Student: The target is a stress responsive alpha-beta barrel domain-containing protein from Vandammella animalimorsus, possibly just one domain of it. Our binder is a nanobody, and each chain is numbered sequentially.

Target: MQLHIVLMAFHATPSDELQQHIDTAFRRMPALCEGLLRYELVKNHSSTSAQYSHALLSVFASPGHLSAYRVSPEHDALMQLLKPHVREIVVLDTPWPASLSTLPA

Starting nanobody: QVQLQESGGGLVQAGGSLRLSCAASGSNVRLSKVTWYRQAPGKQREWVATMFIKGSLFYASSVEGRFTLSRDNAKNTVYLQMNSLKPEDTAVYYCNLLDVEGSYWGQGTQVTVSS

Structure prediction before any mutation:
Amino acid sequence: MQLHIVLMAFHATPSDELQQHIDTAFRRMPALCEGLLRYELVKNHSSTSAQYSHALLSVFASPGHLSAYRVSPEHDALMQLLKPHVREIVVLDTPWPASLSTLPA
Amino acid sequence: QVQLQESGGGLVQAGGSLRLSCAASGSNVRLSKVTWYRQAPGKQREWVATMFIKGSLFYASSVEGRFTLSRDNAKNTVYLQMNSLKPEDTAVYYCNLLDVEGSYWGQGTQVTVSS
Repeated sequence: MQLHIVLMAFHATPSDELQQHIDTAFRRMPALCEGLLRYELVKNHSSTSAQYSHALLSVFASPGHLSAYRVSPEHDALMQLLKPHVREIVVLDTPWPASLSTLPA
Repeated sequence: QVQLQESGGGLVQAGGSLRLSCAASGSNVRLSKVTWYRQAPGKQREWVATMFIKGSLFYASSVEGRFTLSRDNAKNTVYLQMNSLKPEDTAVYYCNLLDVEGSYWGQGTQVTVSS
């Protein structure tokens, strides 16, 4: 399994309307993408890196599924939605750590 | 609106086989992401296997090599073929369909594996 985490900093705090639109777009992705086991948009509660207000937490069945996701039309549509609003991202990709239990799907 | 119904559960001796069915009915049914879960008495619900929209298959390590997913798109049905059954496979088995319109659950089917 492959862990894919994306921290996001927005140009401005999303309005409630924008936040709901973004949440809906993220929730649809697991129905559209092969090998997407877990896919959650969460808020960052840390005071240390507060500019990164949101994070995508995702798990893919394989590195190949993650690669296919990145070039998918579904991913491109999501990026077009976020592009005017997101100032900066930080990406962590790592194999699922052996010390963690298997995630429920 | 989609409805799911599991079937094919029952009592079987250890080493035996069962095939579970998850039949979807309703308007505009699409088998986008179909997942089997199971829940044994006194335990948390456990993920078993997932079939993705383009047919990729993924199994829990505890069932890999023994359980096989398949589908019949004409019948809007996903199958879980369970071979080499063990007493620890005893549980109520549930299917979940996740589509862009929503998440849908069946009522479950009991599988009991006797030693």

Where is the site?

Tutor: It centers on target residues P30 to L37, which run from a helix through a loop into a strand, with H65 and the C-terminal tail nearby. All structures and binding changes here are computed, with no measurement to confirm them. Each step makes swaps in the baseline, the best nanobody so far.

Student: We begin with G to D at position 55, F to A at position 58 and V to F at position 100. G55's backbone hydrogen-bonds to target E34, F58 packs against target M1, L37 and A61, and V100 against target R28 and L32. What happens?

Tutor: Computed binding goes down, and no reliable pose emerges. Aspartate may repel the acidic E34, though any of the three swaps could be responsible.

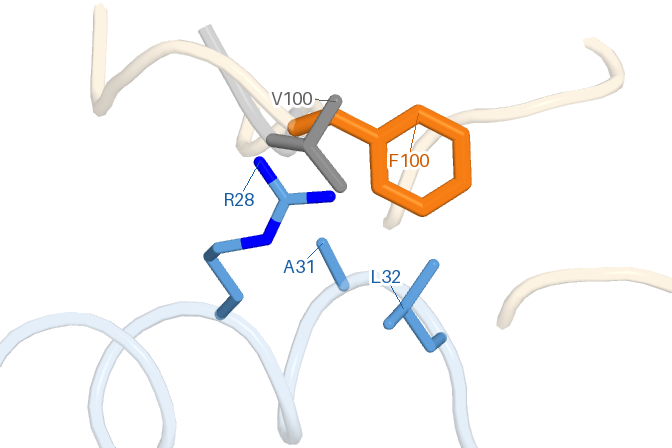
V to F at position 100, overlaid on the earlier pose near target R28, A31 and L32, with the old side chain gray, the new one orange and target residues blue. Here and below, any dashes link polar atoms that lie close in one sampled model; the text goes by what most predictions agree on, which may be fewer bonds.

Student: What about I to P at position 53, in CDR2? I53 makes a backbone hydrogen bond to target E34.

Tutor: It is predicted to bind worse, with no dependable placement. Proline lacks an amide hydrogen and restricts the backbone, which probably disturbs this loop's fit.

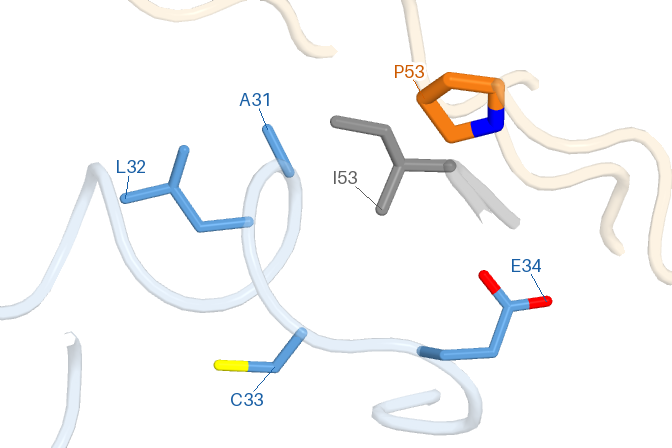
I to P at position 53, beside target A31 to E34.

Student: And F to L at position 58, where the ring meets target M1, L37 and A61?

Tutor: Predicted binding is improved, making this the baseline. L58 keeps only A61. Binder L98 gains target A31, while binder F52 loses target L37. Perhaps the ring is bulkier than this spot needs.

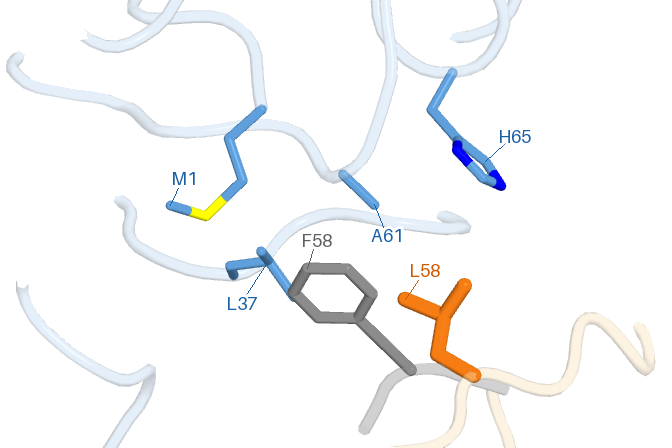
F to L at position 58, with target M1, L37, A61 and H65.

Student: Next come F to H at position 52, I to L at position 53 and L to I at position 58. F52 lies against target E34, G35 and L36, I53 meets target L32 and E34, and L58 touches target A61.

Tutor: Predicted affinity decreases sharply, and the pose is uncertain. Polar histidine may replace phenylalanine's packing poorly, but that swap isn't isolated.

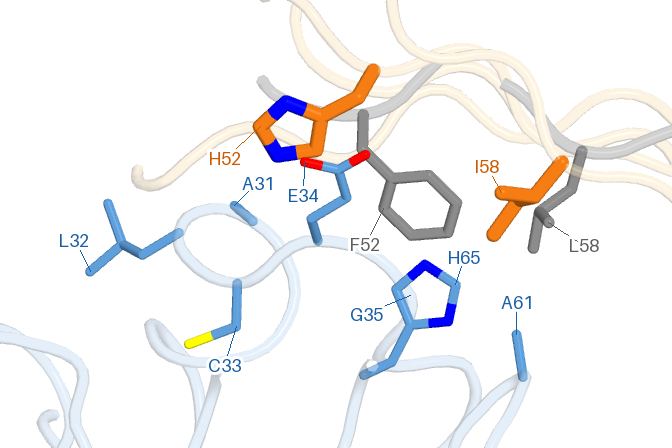
F to H at position 52 and L to I at position 58, near target E34, G35 and A61.

Student: How about L to D at position 31, I to R at position 53 and L to A at position 58? L31 has no steady contact, I53 meets target L32 and E34, and L58 rests on target A61.

Tutor: This is predicted to bind far better and becomes the baseline. D31 makes no steady contact either, R53 grazes target A31, L32 and E34, and A58 packs against target L37. In the framework, binder R45 gains packing and a backbone hydrogen bond with target A105, and binder E46 reaches target T102, while binder V100 loses its packing on target L32. A small residue at 58 may let the framework settle against the tail, though no single swap can take the credit.

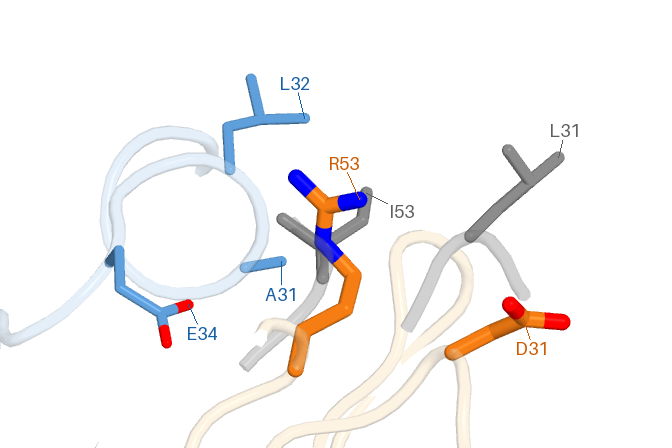
I to R at position 53 and L to D at position 31, with target A31, L32 and E34.

Student: Now F to E at position 52, K to D at position 54 and G to F at position 55. F52 covers target E34 to L37. K54 and G55 bond to E34 through their backbones, and K54 also packs against it.

Tutor: Computed binding goes down steeply, without a trustworthy pose. Two new acids near E34 plausibly repel it, and an aromatic contact surface is gone too.

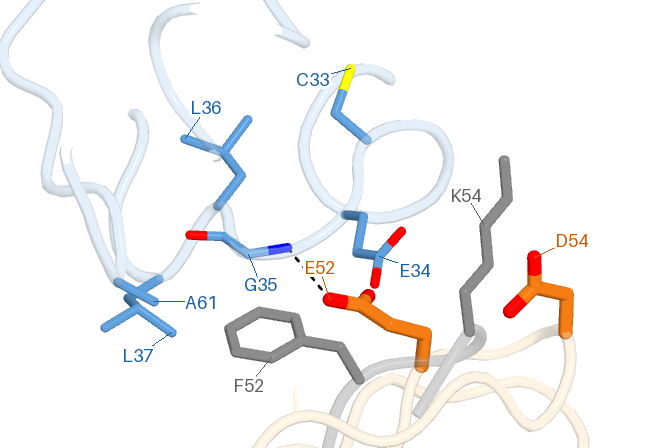
F to E at position 52 and K to D at position 54, near target C33 to L37.

Student: What of V to P at position 100, in CDR3? V100 now only brushes target A31 and L32.

Tutor: Predicted binding is essentially unchanged, so the baseline stays. P100 brushes A31 alone. This position seems peripheral enough to tolerate another compact side chain.

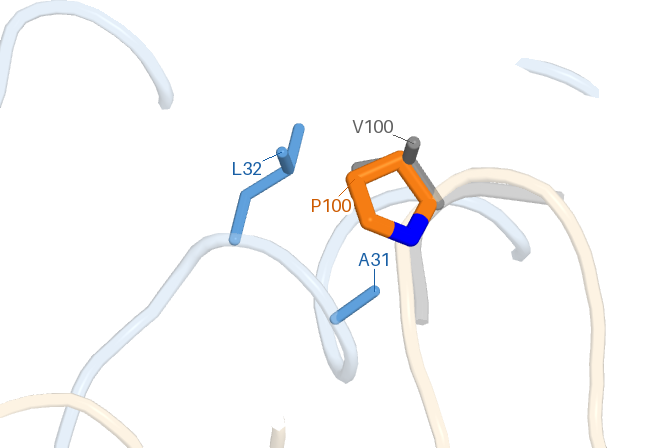
V to P at position 100, beside target A31 and L32.

Student: Then R to N at position 53, A to V at position 58 and L to V at position 98. R53 grazes target A31, L32 and E34, A58 sits on target L37, and L98 on target P30 and A31.

Tutor: It underperforms in silico. N53 hydrogen-bonds to target A31 and E34, V58 shifts to target A61, and V98 hardly reaches P30 and A31. Binder V100 regains target L32, but binder W47 loses target M1, and binder G55 and S56 each lose a contact with E34. The new bonds apparently don't offset the loosening elsewhere.

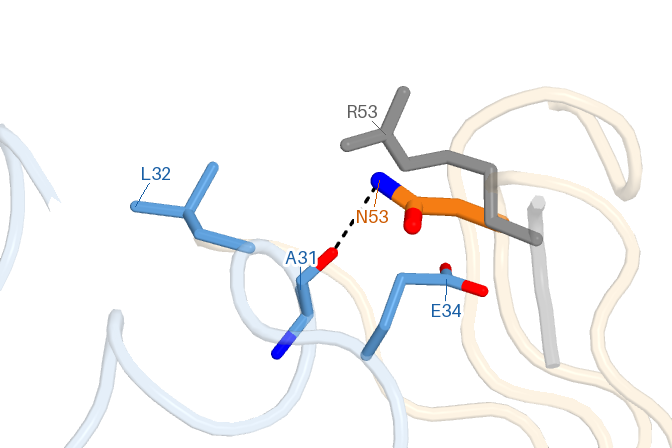
R to N at position 53, with target A31, L32 and E34.

Student: Suppose we take F to L at position 52, G to K at position 55 and S to R at position 56. F52 spans target E34 to L37, G55 bonds to E34, and S56 hydrogen-bonds to both E34 and target H65.

Tutor: Predicted binding is greatly reduced, and no convincing pose forms. Positive charges might seem to suit E34, but long side chains probably crowd a turn built on small ones. Losing the ring may also matter.

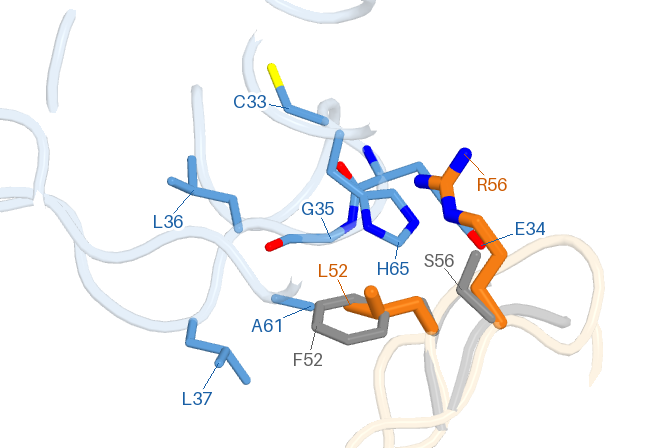
F to L at position 52 and S to R at position 56, overlaid on the earlier pose near target E34, L37 and H65.

Student: And K to R at position 54, L to M at position 98 and V to W at position 100? K54 holds target E34, L98 packs against target P30 and A31, and V100 skims target A31 and L32.

Tutor: That is predicted to bind much worse. Yet R54 and M98 keep the same partners, and W100 packs against target R28 and L32. The contacts don't explain the drop.

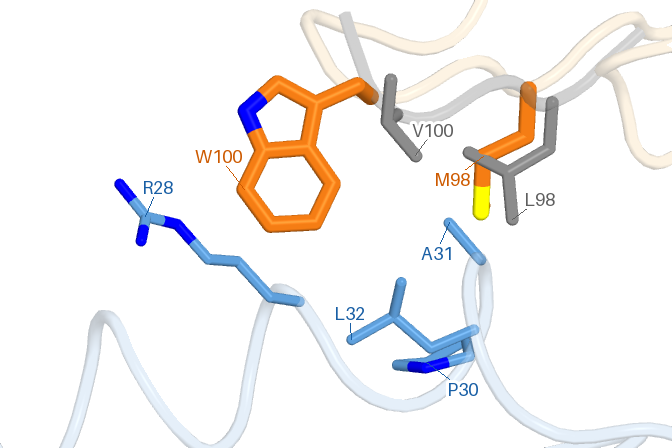
L to M at position 98 and V to W at position 100, near target R28, P30, A31 and L32.

Student: What about T to V at position 50, F to Y at position 52 and L to F at position 98? T50 touches target L37, F52 target E34 to L37, and L98 target P30 and A31.

Tutor: Predicted affinity decreases, and the nanobody docks differently. V50 meets target P73, Y52 packs against target L32 and E74 and hydrogen-bonds to E74, and F98 lies on target L32 to E34. The larger aromatics may not fit the original arrangement.

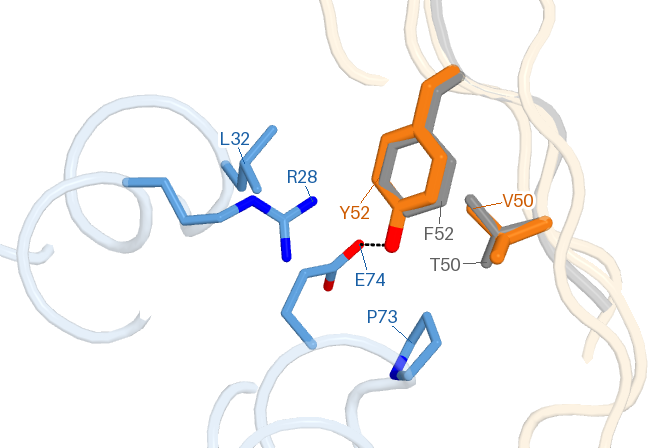
F to Y at position 52 and T to V at position 50, with the old binder overlaid on the new pose near target R28, L32, P73 and E74.

Student: Here is F to Y at position 52 again, with R to N at position 53 and G to R at position 55. F52 covers target E34 to L37, R53 skims target A31, L32 and E34, and G55 bonds to E34.

Tutor: It badly underperforms in silico, with no settled pose. Glycine can adopt backbone angles that other residues find costly, so replacing it may distort the turn, though the other swaps could contribute.

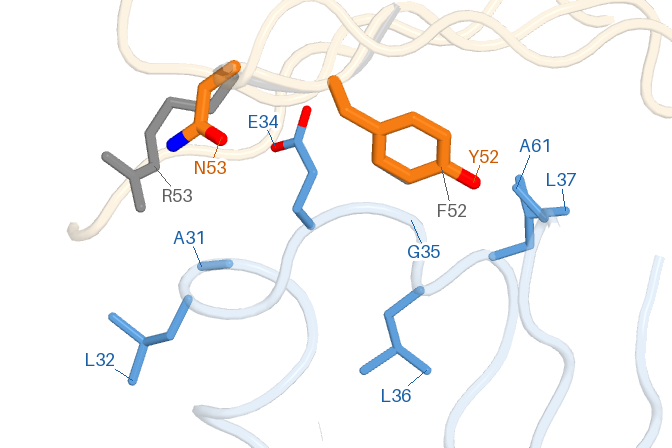
F to Y at position 52 and R to N at position 53, overlaid on the earlier pose near target A31, E34 and L37.

Student: Consider G to Y at position 55, S to R at position 56 and L to I at position 98. G55 and S56 grip target E34, S56 also bonds to target H65, and L98 meets target P30 and A31.

Tutor: Computed binding goes far down, leaving no credible pose. Arginine probably cannot reproduce serine's short-range hydrogen bonds, and tyrosine adds bulk next door.

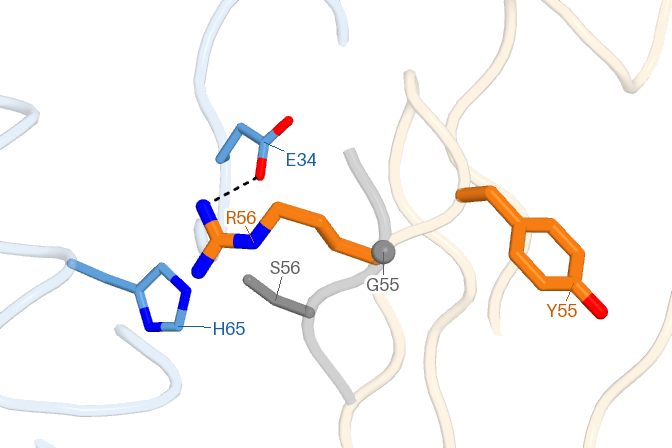
S to R at position 56 and G to Y at position 55, beside target E34 and H65.

Student: How do K to N at position 33, D to N at position 99 and E to D at position 101 fare? K33 hydrogen-bonds to the backbone of target L36, D99 grazes target A31, and E101 has no steady contact.

Tutor: The variant outperforms in silico and becomes the baseline. N33 bonds to the backbone of target P30 instead, N99 still grazes A31, and D101 stays free. Binder T50 loses target L37. A short amide may suit the backbone at the helix's end, but the swaps aren't separated.

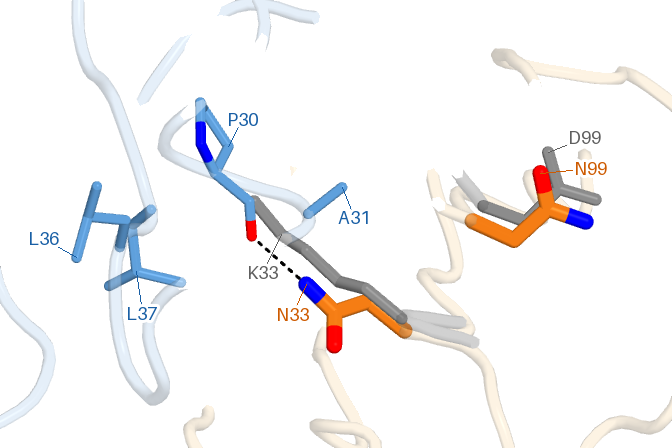
K to N at position 33 and D to N at position 99, with target P30, A31, L36 and L37.

Student: Next, R to Q at position 53, L to K at position 98 and V to T at position 100. R53 now hydrogen-bonds to the backbones of target A31 and L32, L98 packs against target P30 and A31, and V100 brushes A31 and L32.

Tutor: Predicted affinity decreases markedly, and placement is unreliable. Lysine likely puts charge against a nonpolar patch, and glutamine may miss arginine's bonds.

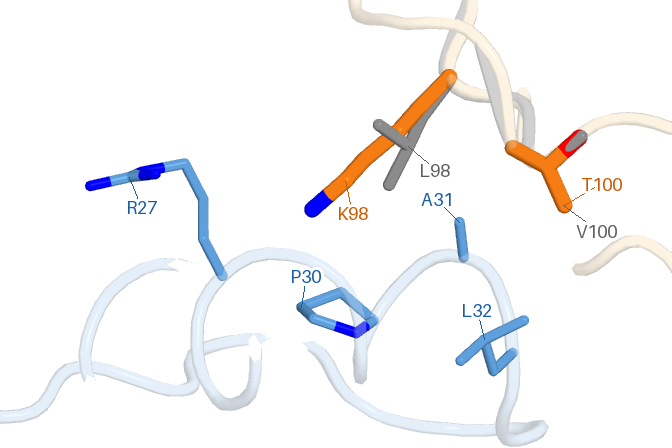
L to K at position 98 and V to T at position 100, overlaid on the earlier pose near target P30, A31 and L32.

Student: And F to H at position 52, R to F at position 53 and K to D at position 54? F52 touches target E34 to L37 plus A61, R53 bonds to target A31 and L32, and K54 holds E34.

Tutor: It is predicted to bind far worse, with no clear pose. Phenylalanine's side chain cannot donate hydrogen bonds, aspartate may repel E34, and histidine may weaken the packing.

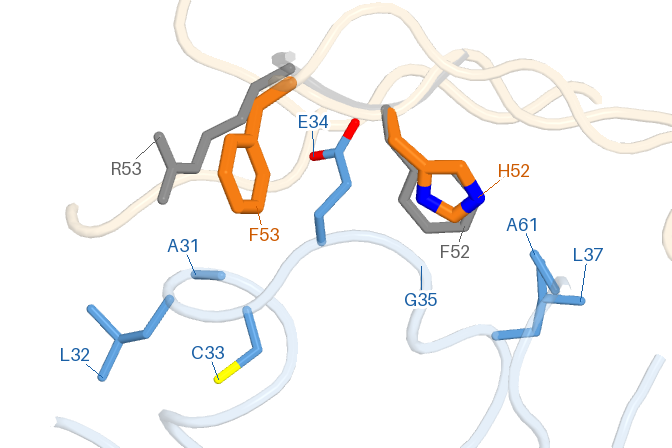
F to H at position 52 and R to F at position 53, overlaid on the earlier pose near target A31 to G35.

Student: What about K to R at position 54, G to D at position 55 and S to R at position 56? All three bond to target E34, and S56 also to target H65.

Tutor: Predicted binding is heavily reduced, again without a reliable pose. Extra bulk and charge plausibly disrupt the turn around E34.

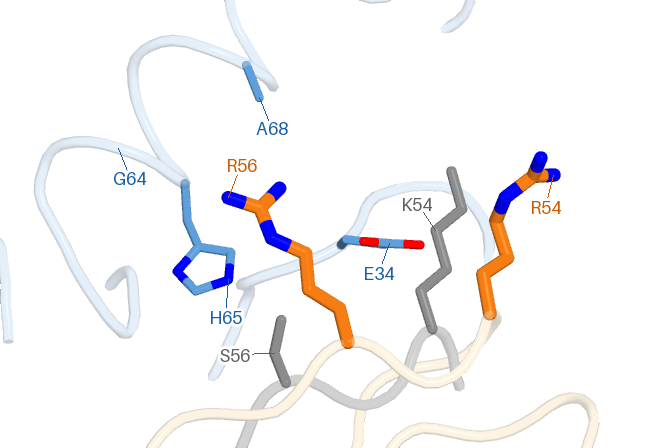
S to R at position 56 and K to R at position 54, near target E34, G64, H65 and A68.

Student: Which design is best overall?

Tutor: The one carrying D31, N33, R53, A58, N99 and D101. It is predicted to bind far better than the start, with a moderately confident interface.

Its sequence is: QVQLQESGGGLVQAGGSLRLSCAASGSNVRDSNVTWYRQAPGKQREWVATMFRKGSLAYASSVEGRFTLSRDNAKNTVYLQMNSLKPEDTAVYYCNLLNVDGSYWGQGTQVTVSS

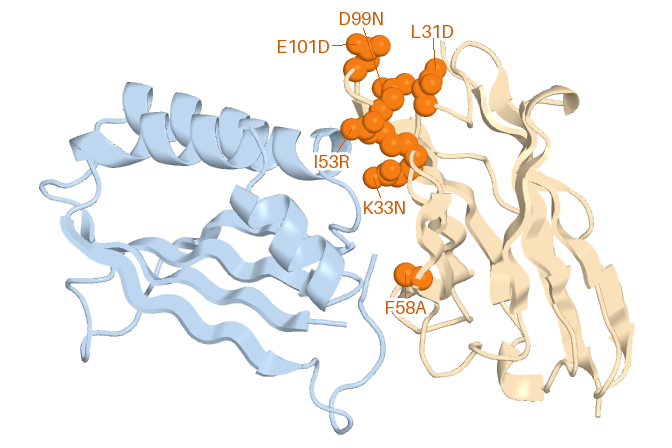
The final complex, with the target pale blue, the binder pale orange and side chains that differ from the start as orange spheres.

Student: So what does this target want?

Tutor: The predictions favor a CDR2 turn wrapped around target E34. On the binder, that means phenylalanine at 52 to cover target E34 to L37, then K54, G55 and S56 for backbone hydrogen bonds, with serine also reaching target H65. They favor hydrogen-bond donors, N33 and R53, facing the backbone of target P30 to L32, nonpolar L98 on P30 and A31, and small A58 against L37. Framework Y37, R45, E46 and W47 hold the target's tail.

They disfavor proline at 53, and combinations that replace F52, put acids or bulk into the turn, add charge at 98 or place large aromatics at 100. Most swaps come in groups, so those individual preferences remain inferences.